Substitutions in a minibinder against a Burkholderiales DUF1439 protein

The site on this DUF1439 domain-containing protein from Burkholderiales poses a problem of mixed chemistry. Its strands, helices and loops place aliphatic and aromatic side chains among polar and charged ones, so a binder must cover hydrophobic surface without stranding polar groups. All structures and changes in binding described here are computational predictions, untested by experiment.

Target sequence: MRMWLAMVALGLLLGCSPEYNWRQMDVAGGMVQALFPDRPDVVRRTLKFAGQDVDFTMTAATVNGAVFAVGYAKLPEALVRDKAGRVRMGQTVVASFYQNLGIDVPDQLPAFGRPFDITGRPDGKKTMRLRAVTWVLPHALVEGIVTARADEFPESQANEFLQGLKAGDQ

Starting 63-residue minibinder: MDLVLKWILFYKKDGKRYILFILKDPKTGKWYVENRDGDIKEITEEQVKELLSKNIFVVFALQ

Each variant is compared with the parent, the best design so far, and its substitutions are discarded unless it becomes the new parent. Substitutions are always in the binder; other residues belong to the target unless marked otherwise.

The first variant changes isoleucine 8 to valine, at a first-strand position resting on Met58. The model suggests that this likely has no effect on binding. Valine still reaches Met58, so the extra carbon appears dispensable.

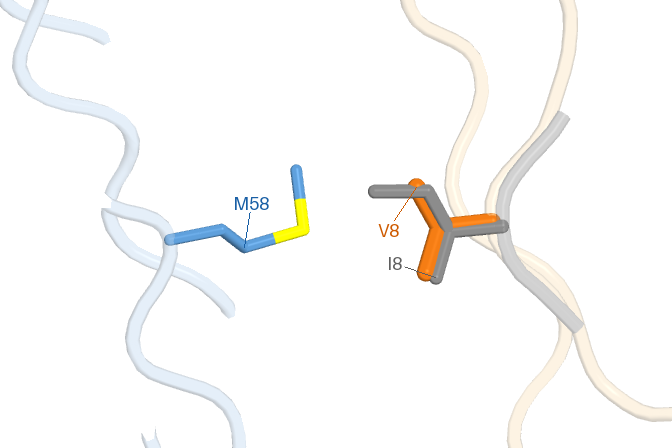
Isoleucine 8 to valine beside Met58, with the old side chain gray, the new one orange and target residues blue. In every panel, a dashed line is a polar contact in that particular model; the text goes by what most predictions agree on, which may be fewer bonds.

Leucine 52 to aspartate alters a helix residue that lies against Pro122 and makes a backbone hydrogen bond to Lys126. Predicted binding worsens. Aspartate loses the bond and only grazes Pro122. A carboxylate is probably a poor cover for the proline ring, especially near the acidic Asp123.

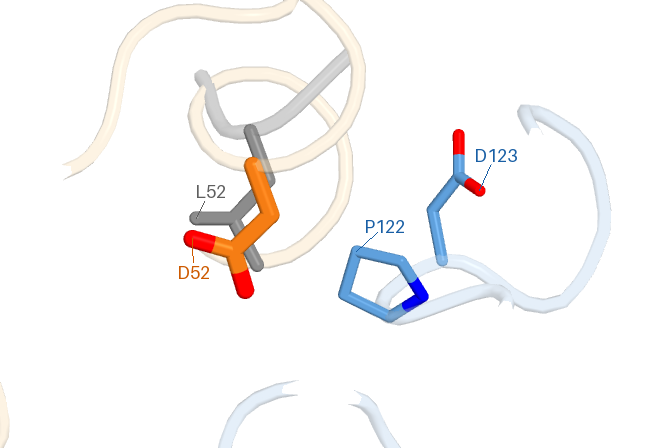
Leucine 52 to aspartate, with Pro122 and Asp123.

Phenylalanine 10 to lysine replaces a first-strand ring that covers Ala60 and Val67. The swap is expected to leave an equally good binder. Lysine keeps Ala60 and forms a salt bridge with Asp41, which may offset the loss of Val67.

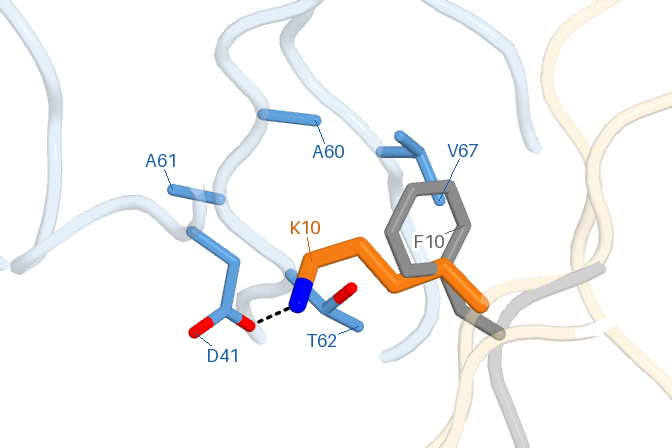
Phenylalanine 10 to lysine, with Asp41, Ala60, Thr62 and Val67.

Leucine 62 to phenylalanine enlarges a loop residue that touches Leu47. According to the model, binding is likely unaffected. The ring additionally reaches Phe56, Ala73, Met89, Val93 and Leu141, and the contacts do not explain why this brings no gain.

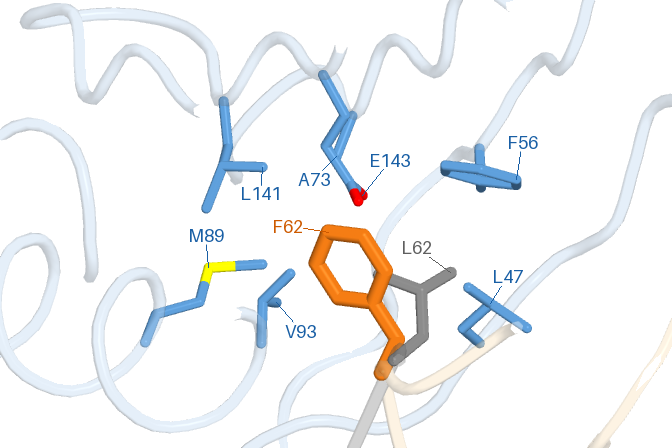
Leucine 62 to phenylalanine, with Leu47, Phe56, Met89, Val93 and Leu141.

Asparagine 55 to aspartate charges a loop residue that makes a backbone hydrogen bond to Lys126. Computed binding holds. Aspartate loses the bond and scarcely meets Lys126, suggesting that this link contributes little.

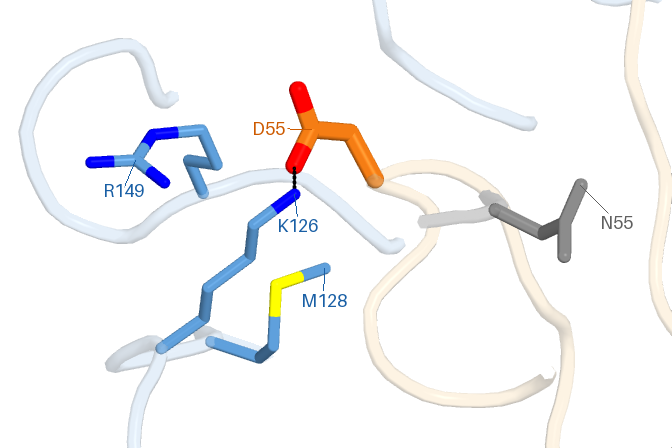
Asparagine 55 to aspartate, with Lys126, Met128 and Arg149, the old binder overlaid on the new pose.

One variant combines methionine 1 to tryptophan, isoleucine 19 to tyrosine, valine 58 to tyrosine and leucine 62 to isoleucine. In the binder, Met1 has no stable partner, Ile19 touches Val43, Val58 lies on Met58, Val67, Ala69 and Ile145, and Leu62 meets Leu47. Together they are predicted to leave binding about as strong. Binder Trp1 remains free, Tyr19 keeps Val43 and Ile62 adds Phe49, while binder Tyr58 trades Val67 for Phe56 and hydrogen-bonds to Glu143. Individual gains and losses could be cancelling.

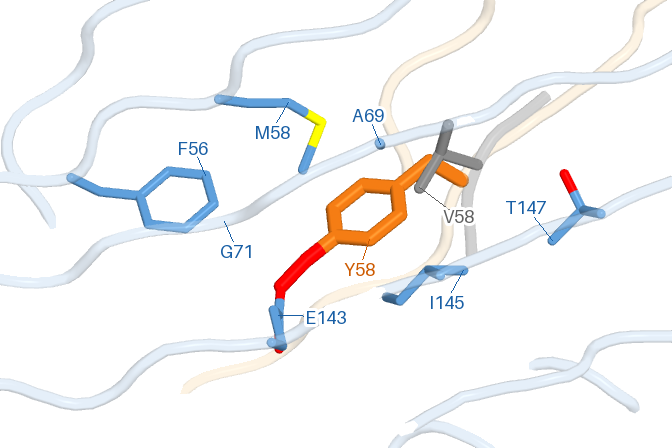
Valine 58 to tyrosine, with Phe56, Met58, Ala69, Glu143 and Ile145.

Valine 59 to threonine puts a hydroxyl on a strand residue facing Phe97, Asn100, Leu101 and Leu130. By the model's account this likely enhances binding, and the variant becomes the parent. Threonine gives up both leucines but stays against Phe97 and hydrogen-bonds to Asn100, while binder Trp7 gains a bond to the Asn100 backbone. Pairing with the amide at nearly unchanged size plausibly accounts for the benefit.

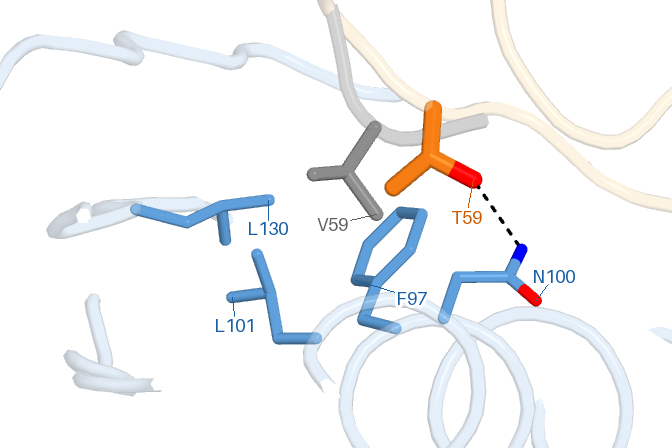
Valine 59 to threonine, with Phe97, Asn100, Leu101 and Leu130.

Isoleucine 56 to asparagine affects a strand residue spanning Gly65, Ala66, Val67 and Ala148. Binding holds in the prediction. Asparagine settles on Thr62 and Gly65, and binder Phe57 loses its backbone bond to Thr147. This position apparently need not be hydrophobic.

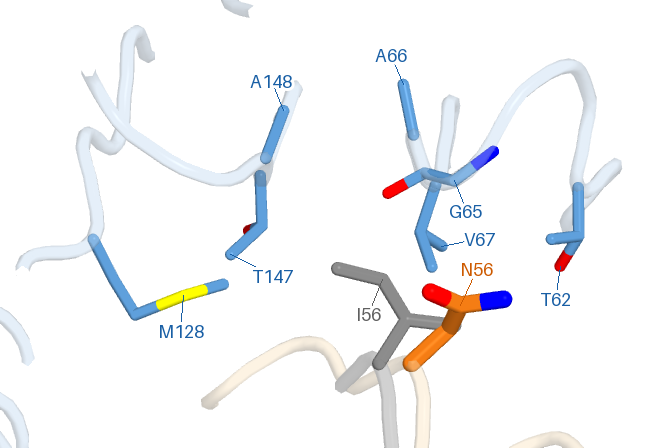
Isoleucine 56 to asparagine, with Thr62, Gly65, Ala66, Val67 and Ala148.

Threonine 59 to isoleucine replaces the residue that touches Phe97 and bonds to Asn100. This is expected to yield a weaker binder. Isoleucine reaches Leu101, but the bonds to Asn100 from this position and from binder Trp7 disappear. Added hydrophobic contact seems not to repay their loss.

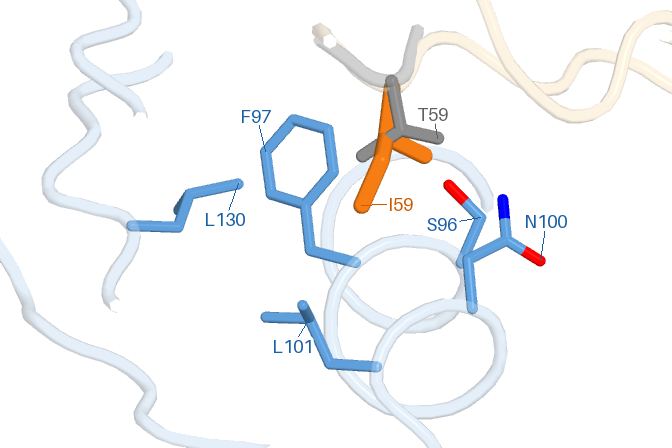
Threonine 59 to isoleucine, with Phe97, Asn100, Leu101 and Leu130.

Alanine 61 to serine modifies a loop residue only lightly in contact with Val93, Ser96 and Asn100. The model indicates that binding is likely enhanced, and this variant is the new parent. Serine hydrogen-bonds to Asn100 and makes a backbone bond to Ser96. A small hydroxyl-bearing side chain appears well matched to this polar face of the target helix.

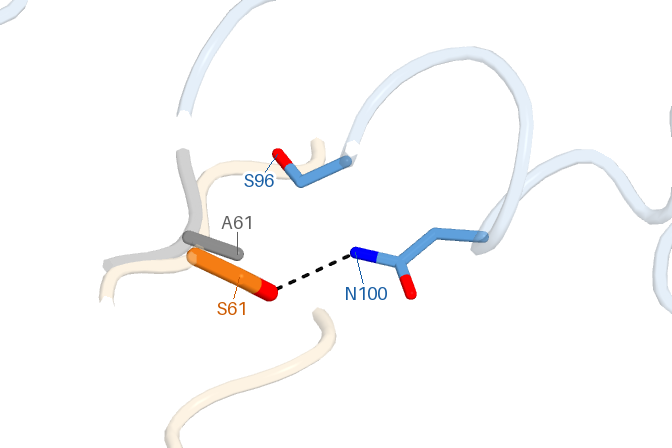
Alanine 61 to serine, with Ser96 and Asn100.

Threonine 59 to methionine lengthens the side chain beside Phe97 and Asn100. Predicted binding worsens sharply. Methionine extends to Leu101 and Leu130, yet neither it nor binder Ser61 bonds to Asn100. The longer chain probably disturbs the neighboring polar pairing as well as removing its own.

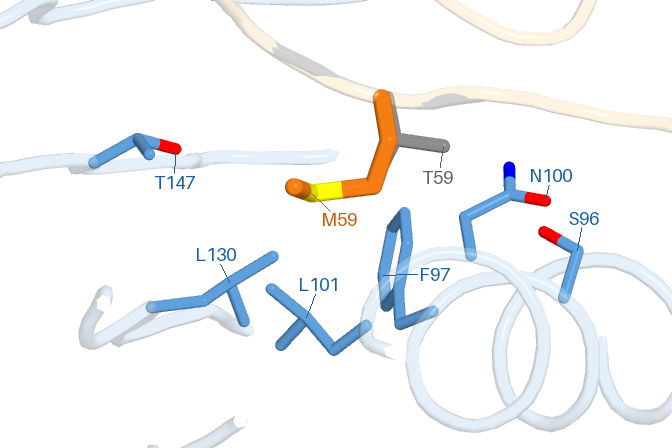
Threonine 59 to methionine, with Phe97, Asn100, Leu101 and Leu130.

Lysine 6 to histidine changes a first-strand residue with a backbone hydrogen bond to Asn100. The exchange should leave an equally good binder, by calculation. Histidine keeps that bond, adds another and rests against Asn100, so extra contact with this residue is not always rewarded.

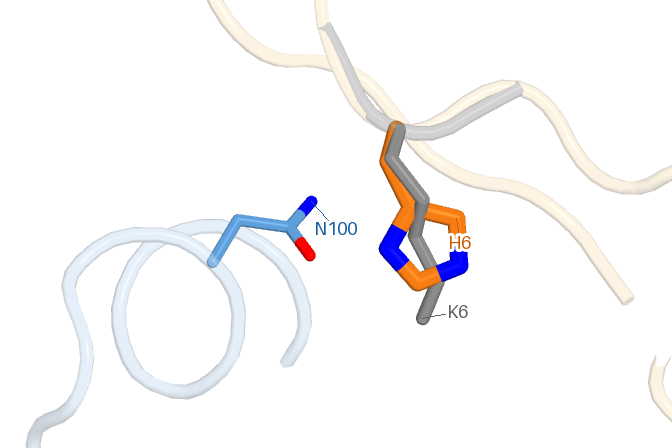
Lysine 6 to histidine, with Asn100.

Glutamine 63 to aspartate alters the binder's C-terminal residue, which brushes Lys48, Phe49, Ala50 and Thr92. In the model this likely makes no difference to binding. Aspartate stays just as peripheral and forms no salt bridge with Lys48, which may explain the indifference.

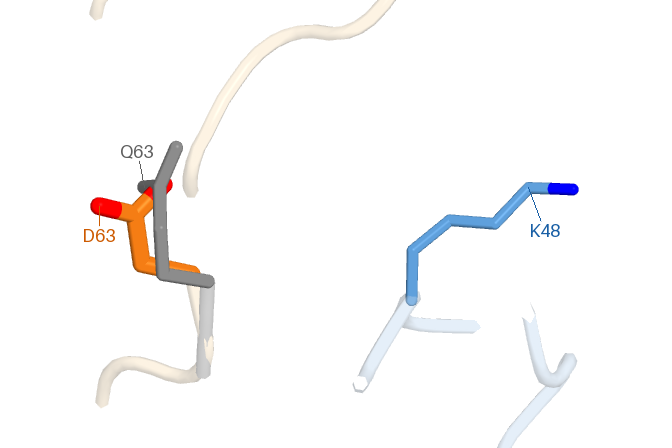
Glutamine 63 to aspartate, with Lys48.

Leucine 52 to valine shortens the helix residue that covers Pro122 and bonds through the backbone to Lys126. Modelled binding holds. Valine loses the bond but keeps Pro122, and binder Ser53 gains a hydrogen bond to Asp123. Since aspartate lost the same bond, nonpolar cover of the proline seems the more important feature.

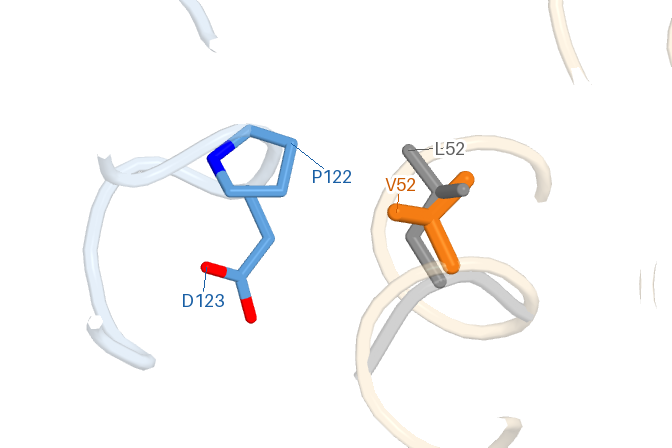
Leucine 52 to valine, with Pro122 and Asp123.

Arginine 36 to lysine replaces a loop residue hydrogen-bonded to the Val42 backbone. The result is predicted to be a comparable binder. Lysine finds no lasting partner, implying that the arginine bond is dispensable.

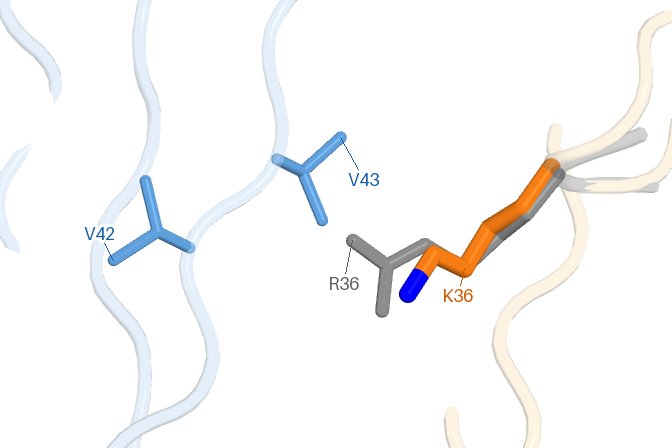
Arginine 36 to lysine, with Val42 and Val43.

Another variant combines tryptophan 7 to tyrosine, phenylalanine 10 to tyrosine, isoleucine 56 to serine and phenylalanine 60 to isoleucine. In the binder, Trp7 rests on Asn100 and bonds to its backbone, Phe10 covers Ala60, Thr62 and Val67, Ile56 meets Thr62, Gly65 and Val67, and Phe60 touches Leu47, Phe56, Val93, Leu141 and Glu143. The model finds that the set likely enhances binding, and it becomes the parent. Binder Tyr7 preserves the Asn100 interactions, Tyr10 retains Ala60 and Val67, and Ser56 bonds to the Gly65 backbone. Binder Ile60 sits among Phe56, Met58, Val93 and Phe97, away from the charged Glu143. That wholly nonpolar setting may help, but no single substitution can be credited.

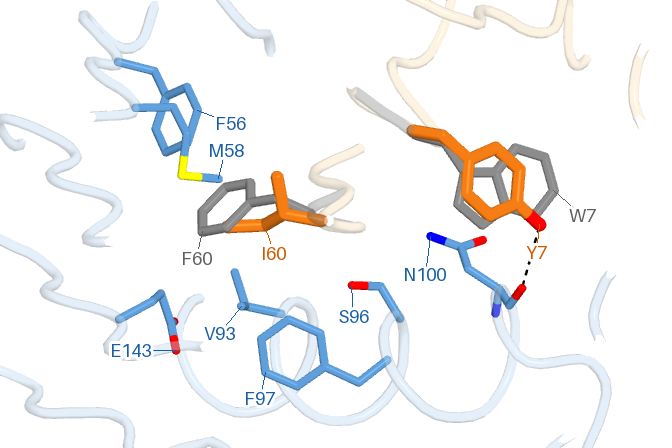
Phenylalanine 60 to isoleucine and tryptophan 7 to tyrosine, with Phe56, Met58, Val93, Phe97, Asn100 and Glu143.

Phenylalanine 21 to leucine removes a second-strand ring lying over Val43 and Arg45. Binding is computed to hold. Leucine makes only glancing contact with either, so close packing here appears optional.

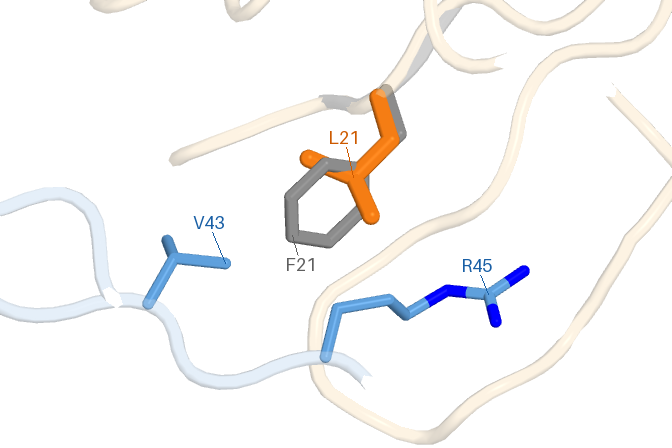
Phenylalanine 21 to leucine, with Val43 and Arg45.

Threonine 59 to lysine places a long, charged side chain where threonine meets Phe97 and Asn100. The swap is predicted to leave a much weaker binder. Lysine still bonds to Asn100 but loses Phe97, and binder Lys6 and Tyr7 lose their bonds to Asn100. A hydrogen bond alone is apparently insufficient, and length and charge probably both fit badly in these largely hydrophobic surroundings.

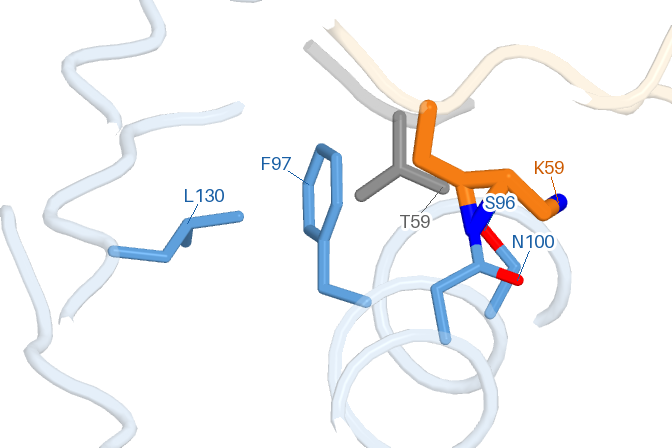
Threonine 59 to lysine, with Ser96, Phe97, Asn100 and Leu130.

The best design carries tryptophan 7 to tyrosine, phenylalanine 10 to tyrosine, isoleucine 56 to serine, valine 59 to threonine, phenylalanine 60 to isoleucine and alanine 61 to serine. It is predicted to bind far better than the starting design, with a confidently modelled interface.

Final sequence: MDLVLKYILYYKKDGKRYILFILKDPKTGKWYVENRDGDIKEITEEQVKELLSKNSFVTISLQ

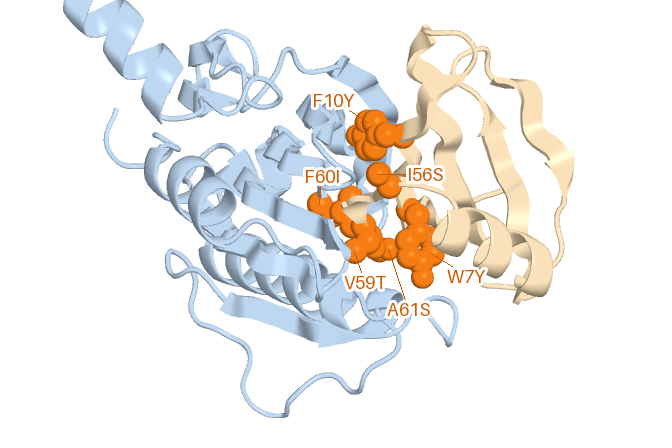
The final complex, with the target pale blue, the binder pale orange and side chains that differ from the start as orange spheres.

The predictions favor a binder that surrounds the target's Asn100 with compact hydrogen-bonding partners: threonine at binder position 59 and serine at 61, supported by bonds involving backbone groups at 6 and 7. Hydrophobic contacts flank this center, with binder Phe57 on Pro122 and Met128, Val58 on Met58 and Ile145, Ile60 between Phe56 and Phe97, and Leu62 against Leu47 and Val93. Binder position 52 prefers a nonpolar side chain over Pro122. Binder positions 8, 10, 21, 36, 55, 56 and 63 tolerate the substitutions tried, and extra bulk at 62 earns nothing. The models argue against aspartate at 52 and, most strongly, against larger side chains at 59, whether hydrophobic or charged.